Side-chain replacements in a minibinder against NrdH-redoxin

The target is NrdH-redoxin from Actinomycetota, a small redox protein, and the sequence used may cover only one domain of it. The binder is a helical miniprotein of 79 residues.

Target sequence: MLGRPGCHLCDEARAVIARVADELGVAWEEQSVVGDRALLEQYGEQIPVTFVDGRQHDYWRVDEARLRAALQA

Starting binder: GPESVEEILDRVQRELIRAFRSGNTEALRAAQRRAKEEAGAKDLPELPVDDPERFRKEMEAFRERLREALEEKRRREAQ

Structure prediction before any mutation:
């Protein structure tokens, strides 16, 4: 997940990702866009951004059913 | 070098999201027309202008339709 400090939507997305990843036994990580001008330019309007296997999966929010389906495919 | 299909989709999505967040309906429609023309797509649905959850959900379908059109266009151009 790409996010930033002080981001309420990031907190909500993180909770969904953490729960689904824990249930499925899938490793995941969070990265901040702070201090990265290219990431801010590319993704700043979409934060939080969720990636699955290097492909952009979702932005602003995370749909639990859709994330679960993508991780099990 | 040429953008991959995935790079085009990411760029188009970024442009549409920026236009949506601007509140400018004309800007959103112009960005949609550019994406449709670039992909050679005929029938892409209009994205909603004022509902973020509908926009997000309909963007999902729009992106997949655009991917199909871009892949078809590239197959034709490779022959």
């Amino acid at each position: 997940m790409l996010g930033r400090p002080g981001c309420h939507l990031c907190d909500e997305a993180r909770a969904v990702i953490a729960r689904v990843a824990d249930e499925l036994g899938v490793a995941w990580e969070e990265q901040s866009v702070v201090g990265d001008r290219a990431l801010l330019e590319q993704y700043g309007e979409q934060i939080p951004v969720t990636f699955v296997d290097g492909r952009q999966h979702d932005y602003w929010r995370v749909d639990e059913a859709r994330l679960r389906a993508a991780l099990q495919a | 070098g040429p953008e991959s299909v995935e790079e085009i989709l990411d760029r188009v999505q970024r442009e549409l999201i920026r236009a949506f967040r601007s509140g400018n309906t004309e800007a959103l429609r112009a960005a949609q027309r550019r994406a449709k023309e670039e992909a050679g797509a005929k029938d892409l649905p209009e994205l909603p202008v004022d509902d973020p959850e509908r926009f997000r959900k309909e963007m999902e379908a729009f992106r997949e339709r655009l991917r199909e059109a871009l892949e078809e266009k590239r197959r034709r151009e490779a022959q």

The site on the target comprises Glu41, Gln42, Glu45, Gln46 and Arg66 in helices, a strand from Arg55 to Tyr59, and a loop from Trp60 to Asp63. The binder faces it with helices 1 and 3. Every structure and outcome here comes from computation, not from an assay. Each step makes one or more replacements in the incumbent, the best binder so far, and is judged against it.

Step 1. p.Glu6Lys + p.Arg56Ile + p.Arg67Tyr leaves the binder's predicted hold looser than the incumbent's, and no reliable pose emerges. Lysine puts a positive charge where binder Glu6 forms a salt bridge with target Arg55. Isoleucine cannot reproduce the bonds from binder Arg56 to target Asp58 and the backbone of Tyr59 and Arg61. These costs probably outweigh any relief from removing binder Arg67, a like charge near target Arg55.

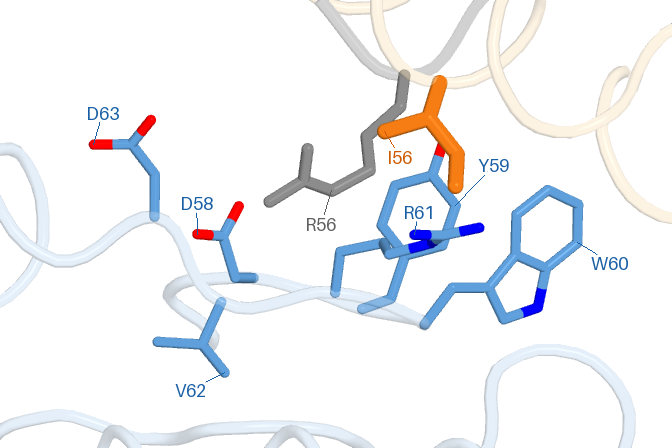
p.Arg56Ile beside target Asp58 to Asp63, with the old side chain gray, the new one orange and the target's residues blue. Here and below, any dashes link polar atoms that lie close in one sampled model; the discussion ignores those that don't recur across predictions.

Step 2. Status of p.Arg14Gly + p.Arg56Gln + p.Glu60Val: predicted affinity diminished, with the binder's placement uncertain. Glycine removes the side chain resting on target Gln42 and tends to loosen a helix. The other replacements neutralize the binder's partners for target Asp58 and Arg66. Any of these could account for the loss.

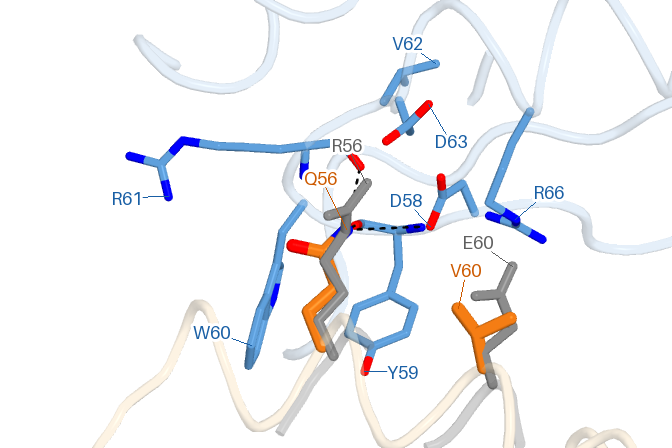
p.Arg56Gln and p.Glu60Val with target Asp58 to Asp63 and Arg66.

Step 3. Modelled binding after p.Ile17Gln deteriorates, and the complex has no dependable geometry. Binder Ile17, on helix 1, nestles among target Glu45, Gln46, Tyr59 and Trp60. Since it alone changes, the result suggests that this hollow prefers a branched hydrocarbon to a flexible polar amide.

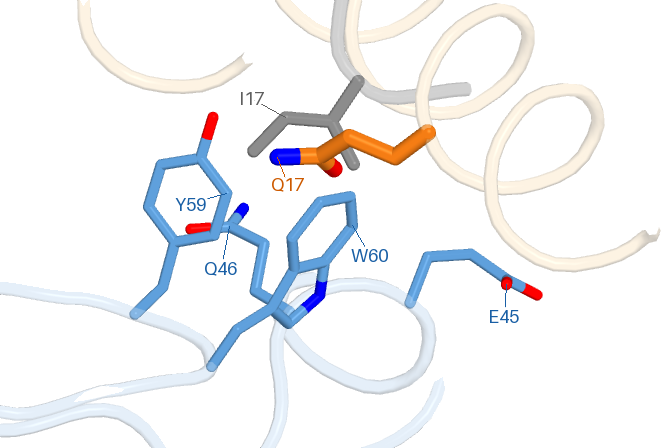
p.Ile17Gln among target Glu45, Gln46, Tyr59 and Trp60.

Step 4. p.Phe20Val + p.Pro52Tyr + p.Arg63Ser is predicted to reduce affinity, and the docking becomes uncertain. In the incumbent, binder Phe20 lies against target Trp60, Pro52 grazes the same ring, and binder Arg63 only brushes target Gln56. Valine may be too short to cover the tryptophan and tyrosine too bulky beside it, but their effects cannot be separated.

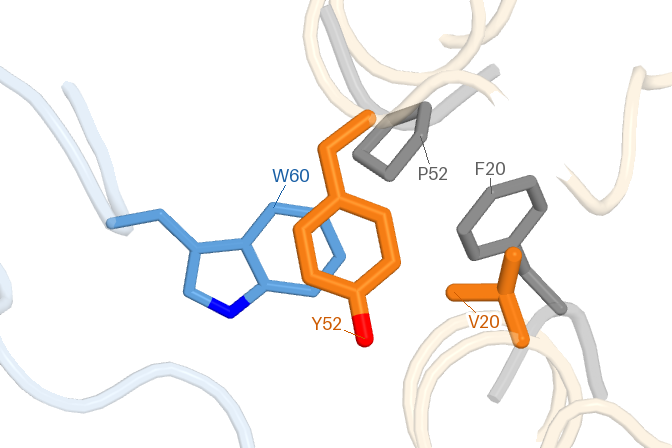
p.Pro52Tyr and p.Phe20Val around target Trp60.

Step 5. p.Gln13Asp + p.Arg14Pro + p.Pro52Phe loosens the computed hold, leaving no trustworthy pose. Binder Gln13 hydrogen-bonds to target Gln46 and Gln56 and leans on Tyr59; aspartate is shorter and lacks the amide donor. Proline at binder position 14, opposite target Gln42, probably distorts helix 1, while position 52 again receives a large ring.

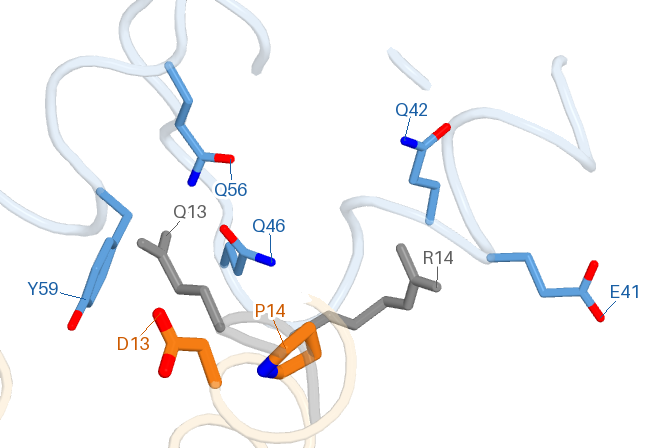
p.Gln13Asp and p.Arg14Pro facing target Glu41, Gln42, Gln46, Gln56 and Tyr59.

Step 6. Status of p.Glu6Asp + p.Arg14Lys + p.Phe55His: predicted affinity improved, making this the new incumbent. Binder Asp6 keeps the salt bridge to target Arg55, and Lys14 still rests on target Gln42. Binder His55 gives up the phenylalanine's contact with target Trp60 and lightly meets Tyr59. Binder Arg56 now lies against target Trp60 and pairs with Asp63, whereas binder Glu53 loses its bridge to target Arg61 and nears the like-charged Asp63. The better seating of Arg56 may explain the gain, though no single replacement can be credited.

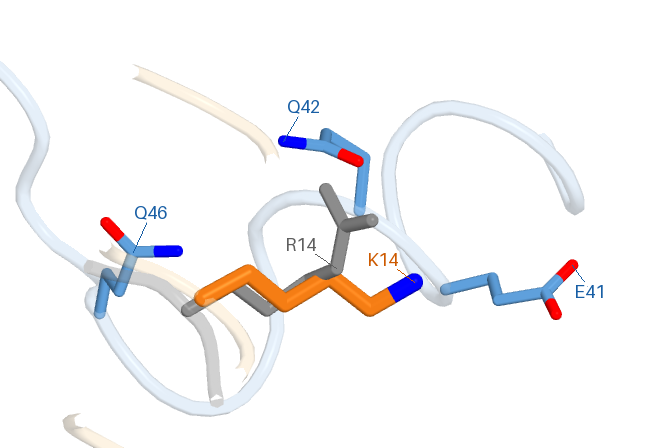
p.Arg14Lys near target Glu41, Gln42 and Gln46.

Step 7. Predicted binding after p.Arg18His improves, and the replacement is carried forward. On helix 1, binder Arg18 forms a salt bridge with target Glu45, whereas histidine hydrogen-bonds to that glutamate and packs against it. A compact ring offering both kinds of contact apparently serves better here than a long, mobile charge.

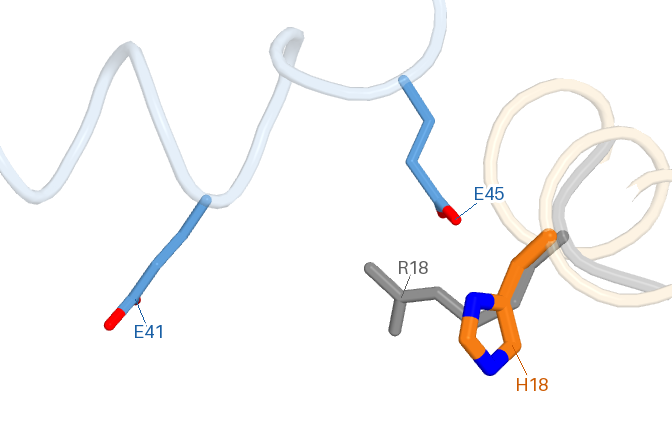
p.Arg18His beside target Glu41 and Glu45.

Step 8. p.His18Asn + p.Phe20Ala + p.Arg56Ala is predicted to reduce affinity sharply, and the binder finds no settled position. The variant removes the ring against target Glu45, the phenyl group on target Trp60, and the arginine spanning target Asp58 to Arg61. Stripping so much surface from both helices probably leaves too little to anchor them.

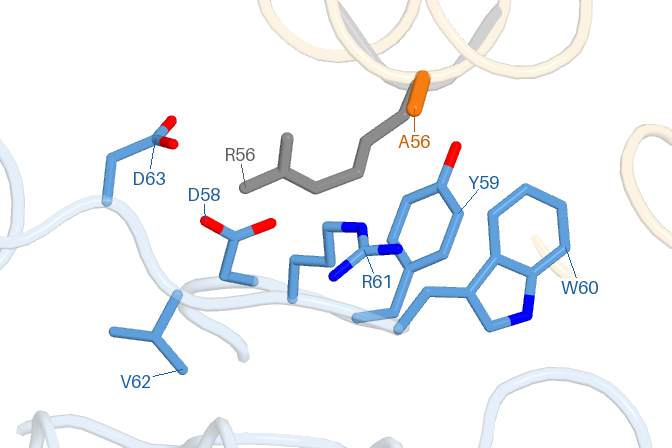
p.Arg56Ala, laid onto the earlier design's pose, with target Asp58 to Asp63.

Step 9. p.Arg21Met + p.Glu53Arg + p.Glu60Tyr leaves the modelled hold far looser, with no credible pose. Methionine cannot make the hydrogen bond from binder Arg21 to the backbone of target Glu45. On helix 3, a positive charge arrives near target Arg61, and a bulky neutral ring replaces the salt-bridge partner of target Arg66. Each is a possible cause.

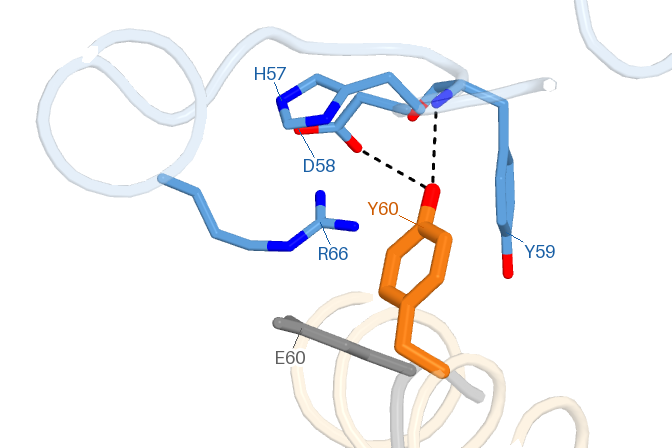
p.Glu60Tyr near target His57, Asp58, Tyr59 and Arg66.

Step 10. Status of p.His55Tyr: predicted affinity diminished. Both rings make only glancing contact with target Tyr59, so the contacts do not explain the difference. Histidine stays at this helix 3 position.

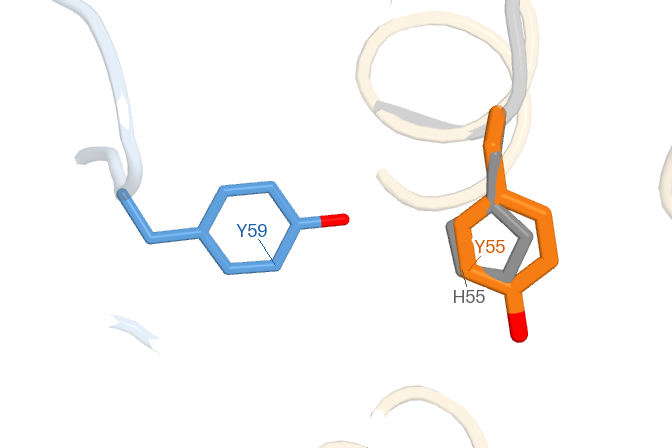
p.His55Tyr beside target Tyr59.

Step 11. Computed binding after p.Asp6Glu remains comparable, and the incumbent keeps its aspartate. Either acid packs against target Arg55 and forms a salt bridge with it, so the extra methylene seems to matter little.

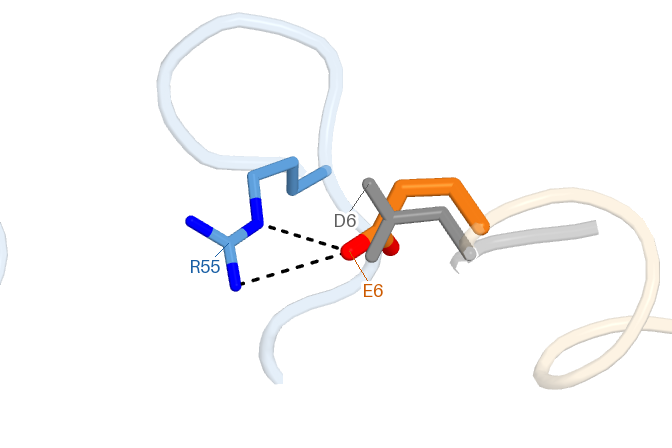
p.Asp6Glu opposite target Arg55.

Step 12. p.Asp6Gln + p.Lys14His + p.Arg21Gln is predicted to reduce affinity greatly, and the pose is unresolved. Glutamine at binder position 6 has no charge to offer target Arg55. In the incumbent, Lys14 and Arg21 reach the backbone of target Glu41 and Glu45, respectively. Their shorter substitutes may miss these bonds, and they also withdraw positive charge from an acidic patch.

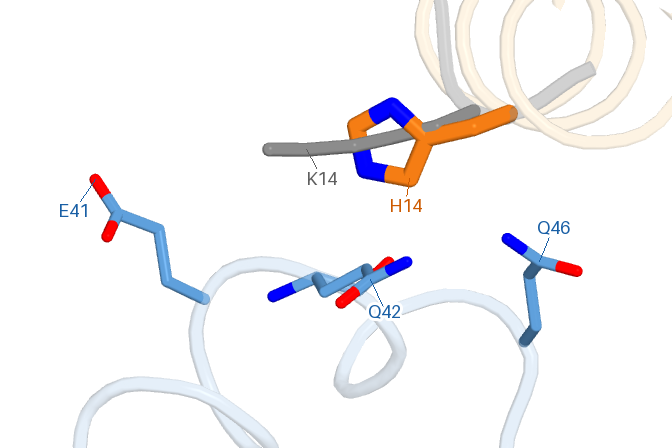
p.Lys14His near target Glu41, Gln42 and Gln46.

Step 13. p.Arg21His + p.Glu53Lys + p.Arg56Glu makes the predicted hold much looser, with no placement that can be trusted. Glutamate at binder position 56 would face target Asp58, plausibly turning attraction into repulsion. Binder Lys53 adds a like charge near target Arg61, and His21 may fall short of the backbone of target Glu45.

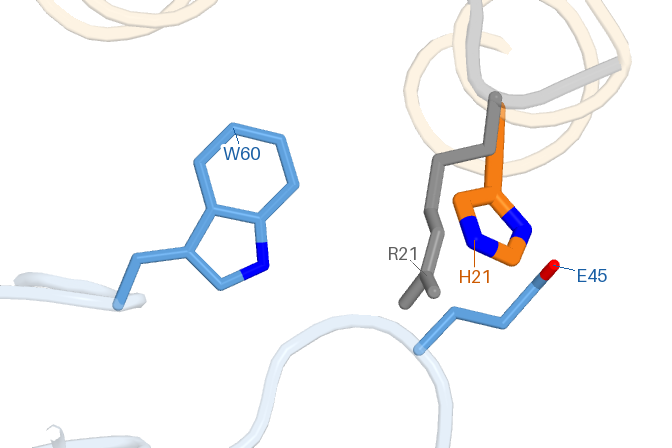
p.Arg21His, laid onto the earlier design's pose, with target Glu45 and Trp60.

Step 14. Status of p.Pro52Leu + p.Arg56His + p.Met59Gln: predicted affinity greatly diminished, and the binding mode undefined. Histidine lacks the reach and steady charge with which binder Arg56 engages target Asp58 and the neighbouring backbone. Glutamine makes the contact of binder Met59 with target Tyr59 more polar, and leucine adds bulk near target Trp60. All may disturb the seating of helix 3.

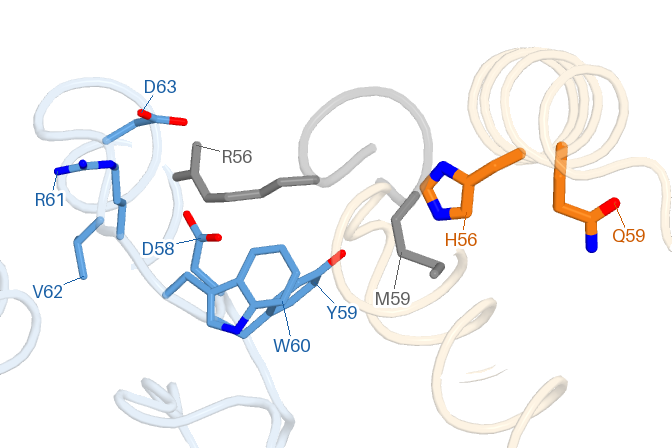
p.Arg56His and p.Met59Gln, laid onto the earlier design's pose, with target Asp58 to Asp63.

Step 15. Modelled binding after p.Asp10Gly + p.Glu53Gly + p.Arg63His deteriorates severely, and no firm pose results. The original residues are all marginal: binder Asp10 skims target Gln42 and Gln56, Glu53 skims target Arg61, and Arg63 skims target Gln56. Such contacts hardly explain the loss, but a glycine in each binding helix may destabilize the scaffold.

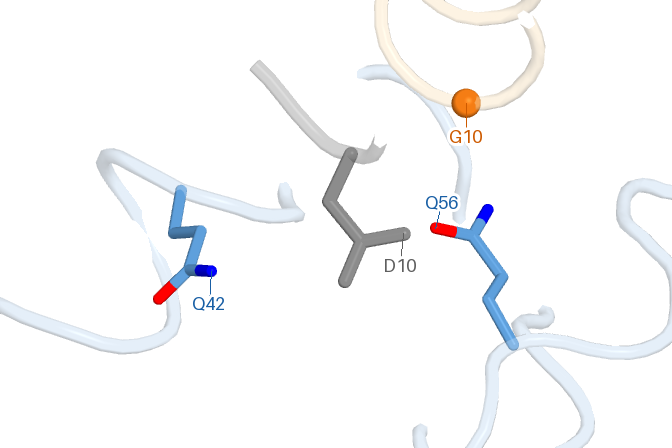
p.Asp10Gly near target Gln42 and Gln56.

Step 16. p.Gln13Ser + p.Arg21Met + p.Glu53Asp is predicted to reduce affinity. Binder Ser13 makes no lasting contact, forfeiting the glutamine's bonds to target Gln46 and Gln56. Binder Met21 lies against target Glu45 and Trp60 without the backbone hydrogen bond, and binder Ile17 slips off Glu45. Binder Asp53 stays peripheral. New contacts arise from binder Asp10, His55 and Arg63 to target Gln42, Tyr59 and Gln56, respectively, but apparently do not compensate.

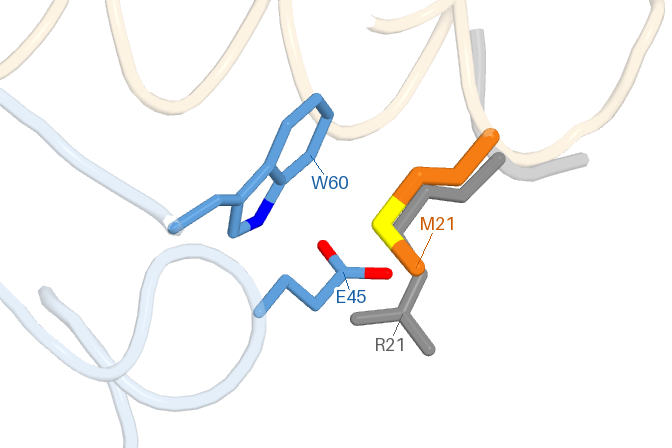
p.Arg21Met with target Glu45 and Trp60.

Step 17. p.Arg21Ile + p.Arg56Lys + p.Lys57Phe leaves the computed hold looser. Binder Ile21, like methionine, packs against target Glu45 and Trp60 but makes no hydrogen bond. Binder Lys56 preserves the bridge to target Asp58, yet loses the backbone bonds to Tyr59 and Arg61, suggesting that charge is only part of arginine's contribution. Binder Phe57 drops the lysine's bridge to target Asp63 and finds no stable partner.

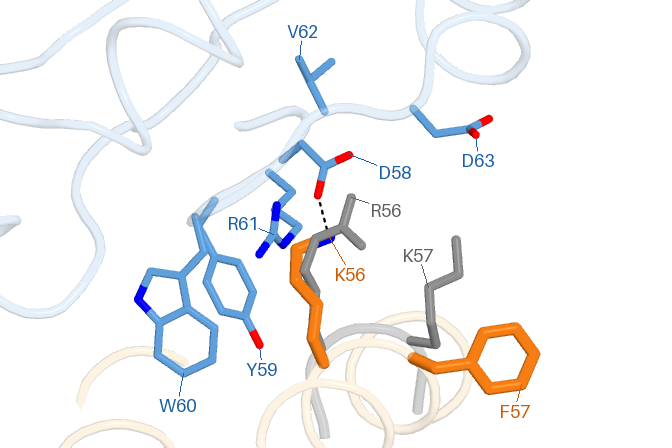
p.Arg56Lys and p.Lys57Phe along target Asp58 to Asp63.

Step 18. Status of p.Asp6Glu + p.Glu53Asp + p.Glu60His: predicted affinity greatly improved, and this becomes the incumbent. Binder His60 trades the salt bridge with target Arg66 for hydrogen bonds to both Asp58 and Arg66, while still packing against the arginine. A ring that can donate and accept suits this acid–base pair. Binder Glu6 keeps the bridge to target Arg55, Asp53 remains marginal, and binder Lys57 loses its bridge to target Asp63. Since p.Asp6Glu is neutral alone, His60 is the likeliest source of the gain, though it is not isolated.

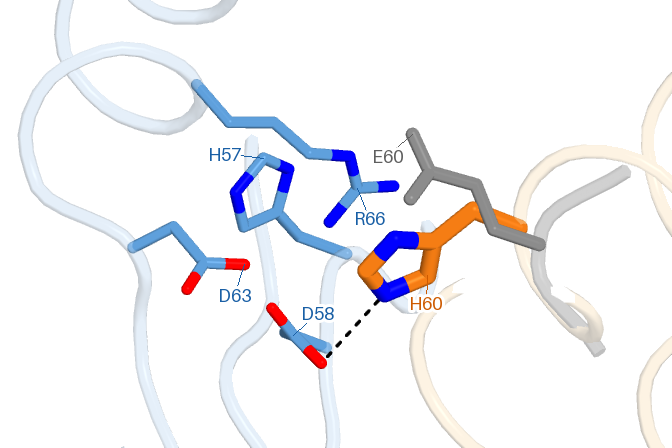
p.Glu60His among target His57, Asp58, Asp63 and Arg66.

The design from step 18 is the best overall, with a confidently modelled interface and predicted binding far better than at the start. It carries p.Arg14Lys + p.Arg18His + p.Glu53Asp + p.Phe55His + p.Glu60His, with position 6 back at glutamate.

Final binder: GPESVEEILDRVQKELIHAFRSGNTEALRAAQRRAKEEAGAKDLPELPVDDPDRHRKEMHAFRERLREALEEKRRREAQ

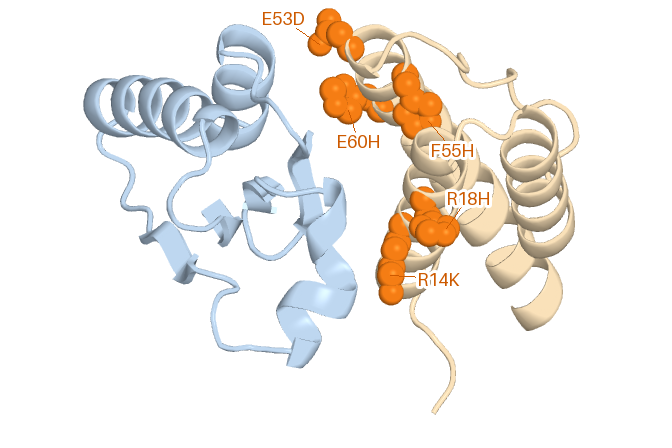
The whole final complex, with the target pale blue, the binder pale orange and the side chains that differ from the start as orange spheres.

The predictions favor a nonpolar centre on target Tyr59 and Trp60, supplied by binder Ile17, Phe20, Pro52 and Met59, and surrounded by well-matched polar groups. On helix 1, they favor either acid at position 6 for target Arg55, glutamine at 13 for target Gln46 and Gln56, and lysine at 14 for target Glu41 and Gln42. Target Glu45 is best served by histidine at binder position 18 and arginine at 21, which forms a salt bridge with it in the final model.

On helix 3, the predictions favor histidine over tyrosine at position 55, where it ends up hydrogen-bonded to target Tyr59. They also favor arginine at 56 for target Asp58 and Asp63, and histidine at 60 between target Asp58 and Arg66.

They disfavor a polar amide at binder position 17, any tested substitute for Arg21 or Arg56, smaller residues at 13 or 20, bulkier ones at 52, bases at 53, and new glycines or prolines in the helices. The evidence is most direct for positions 17, 18 and 55 and for the choice of acid at 6, since the rest comes from combined replacements.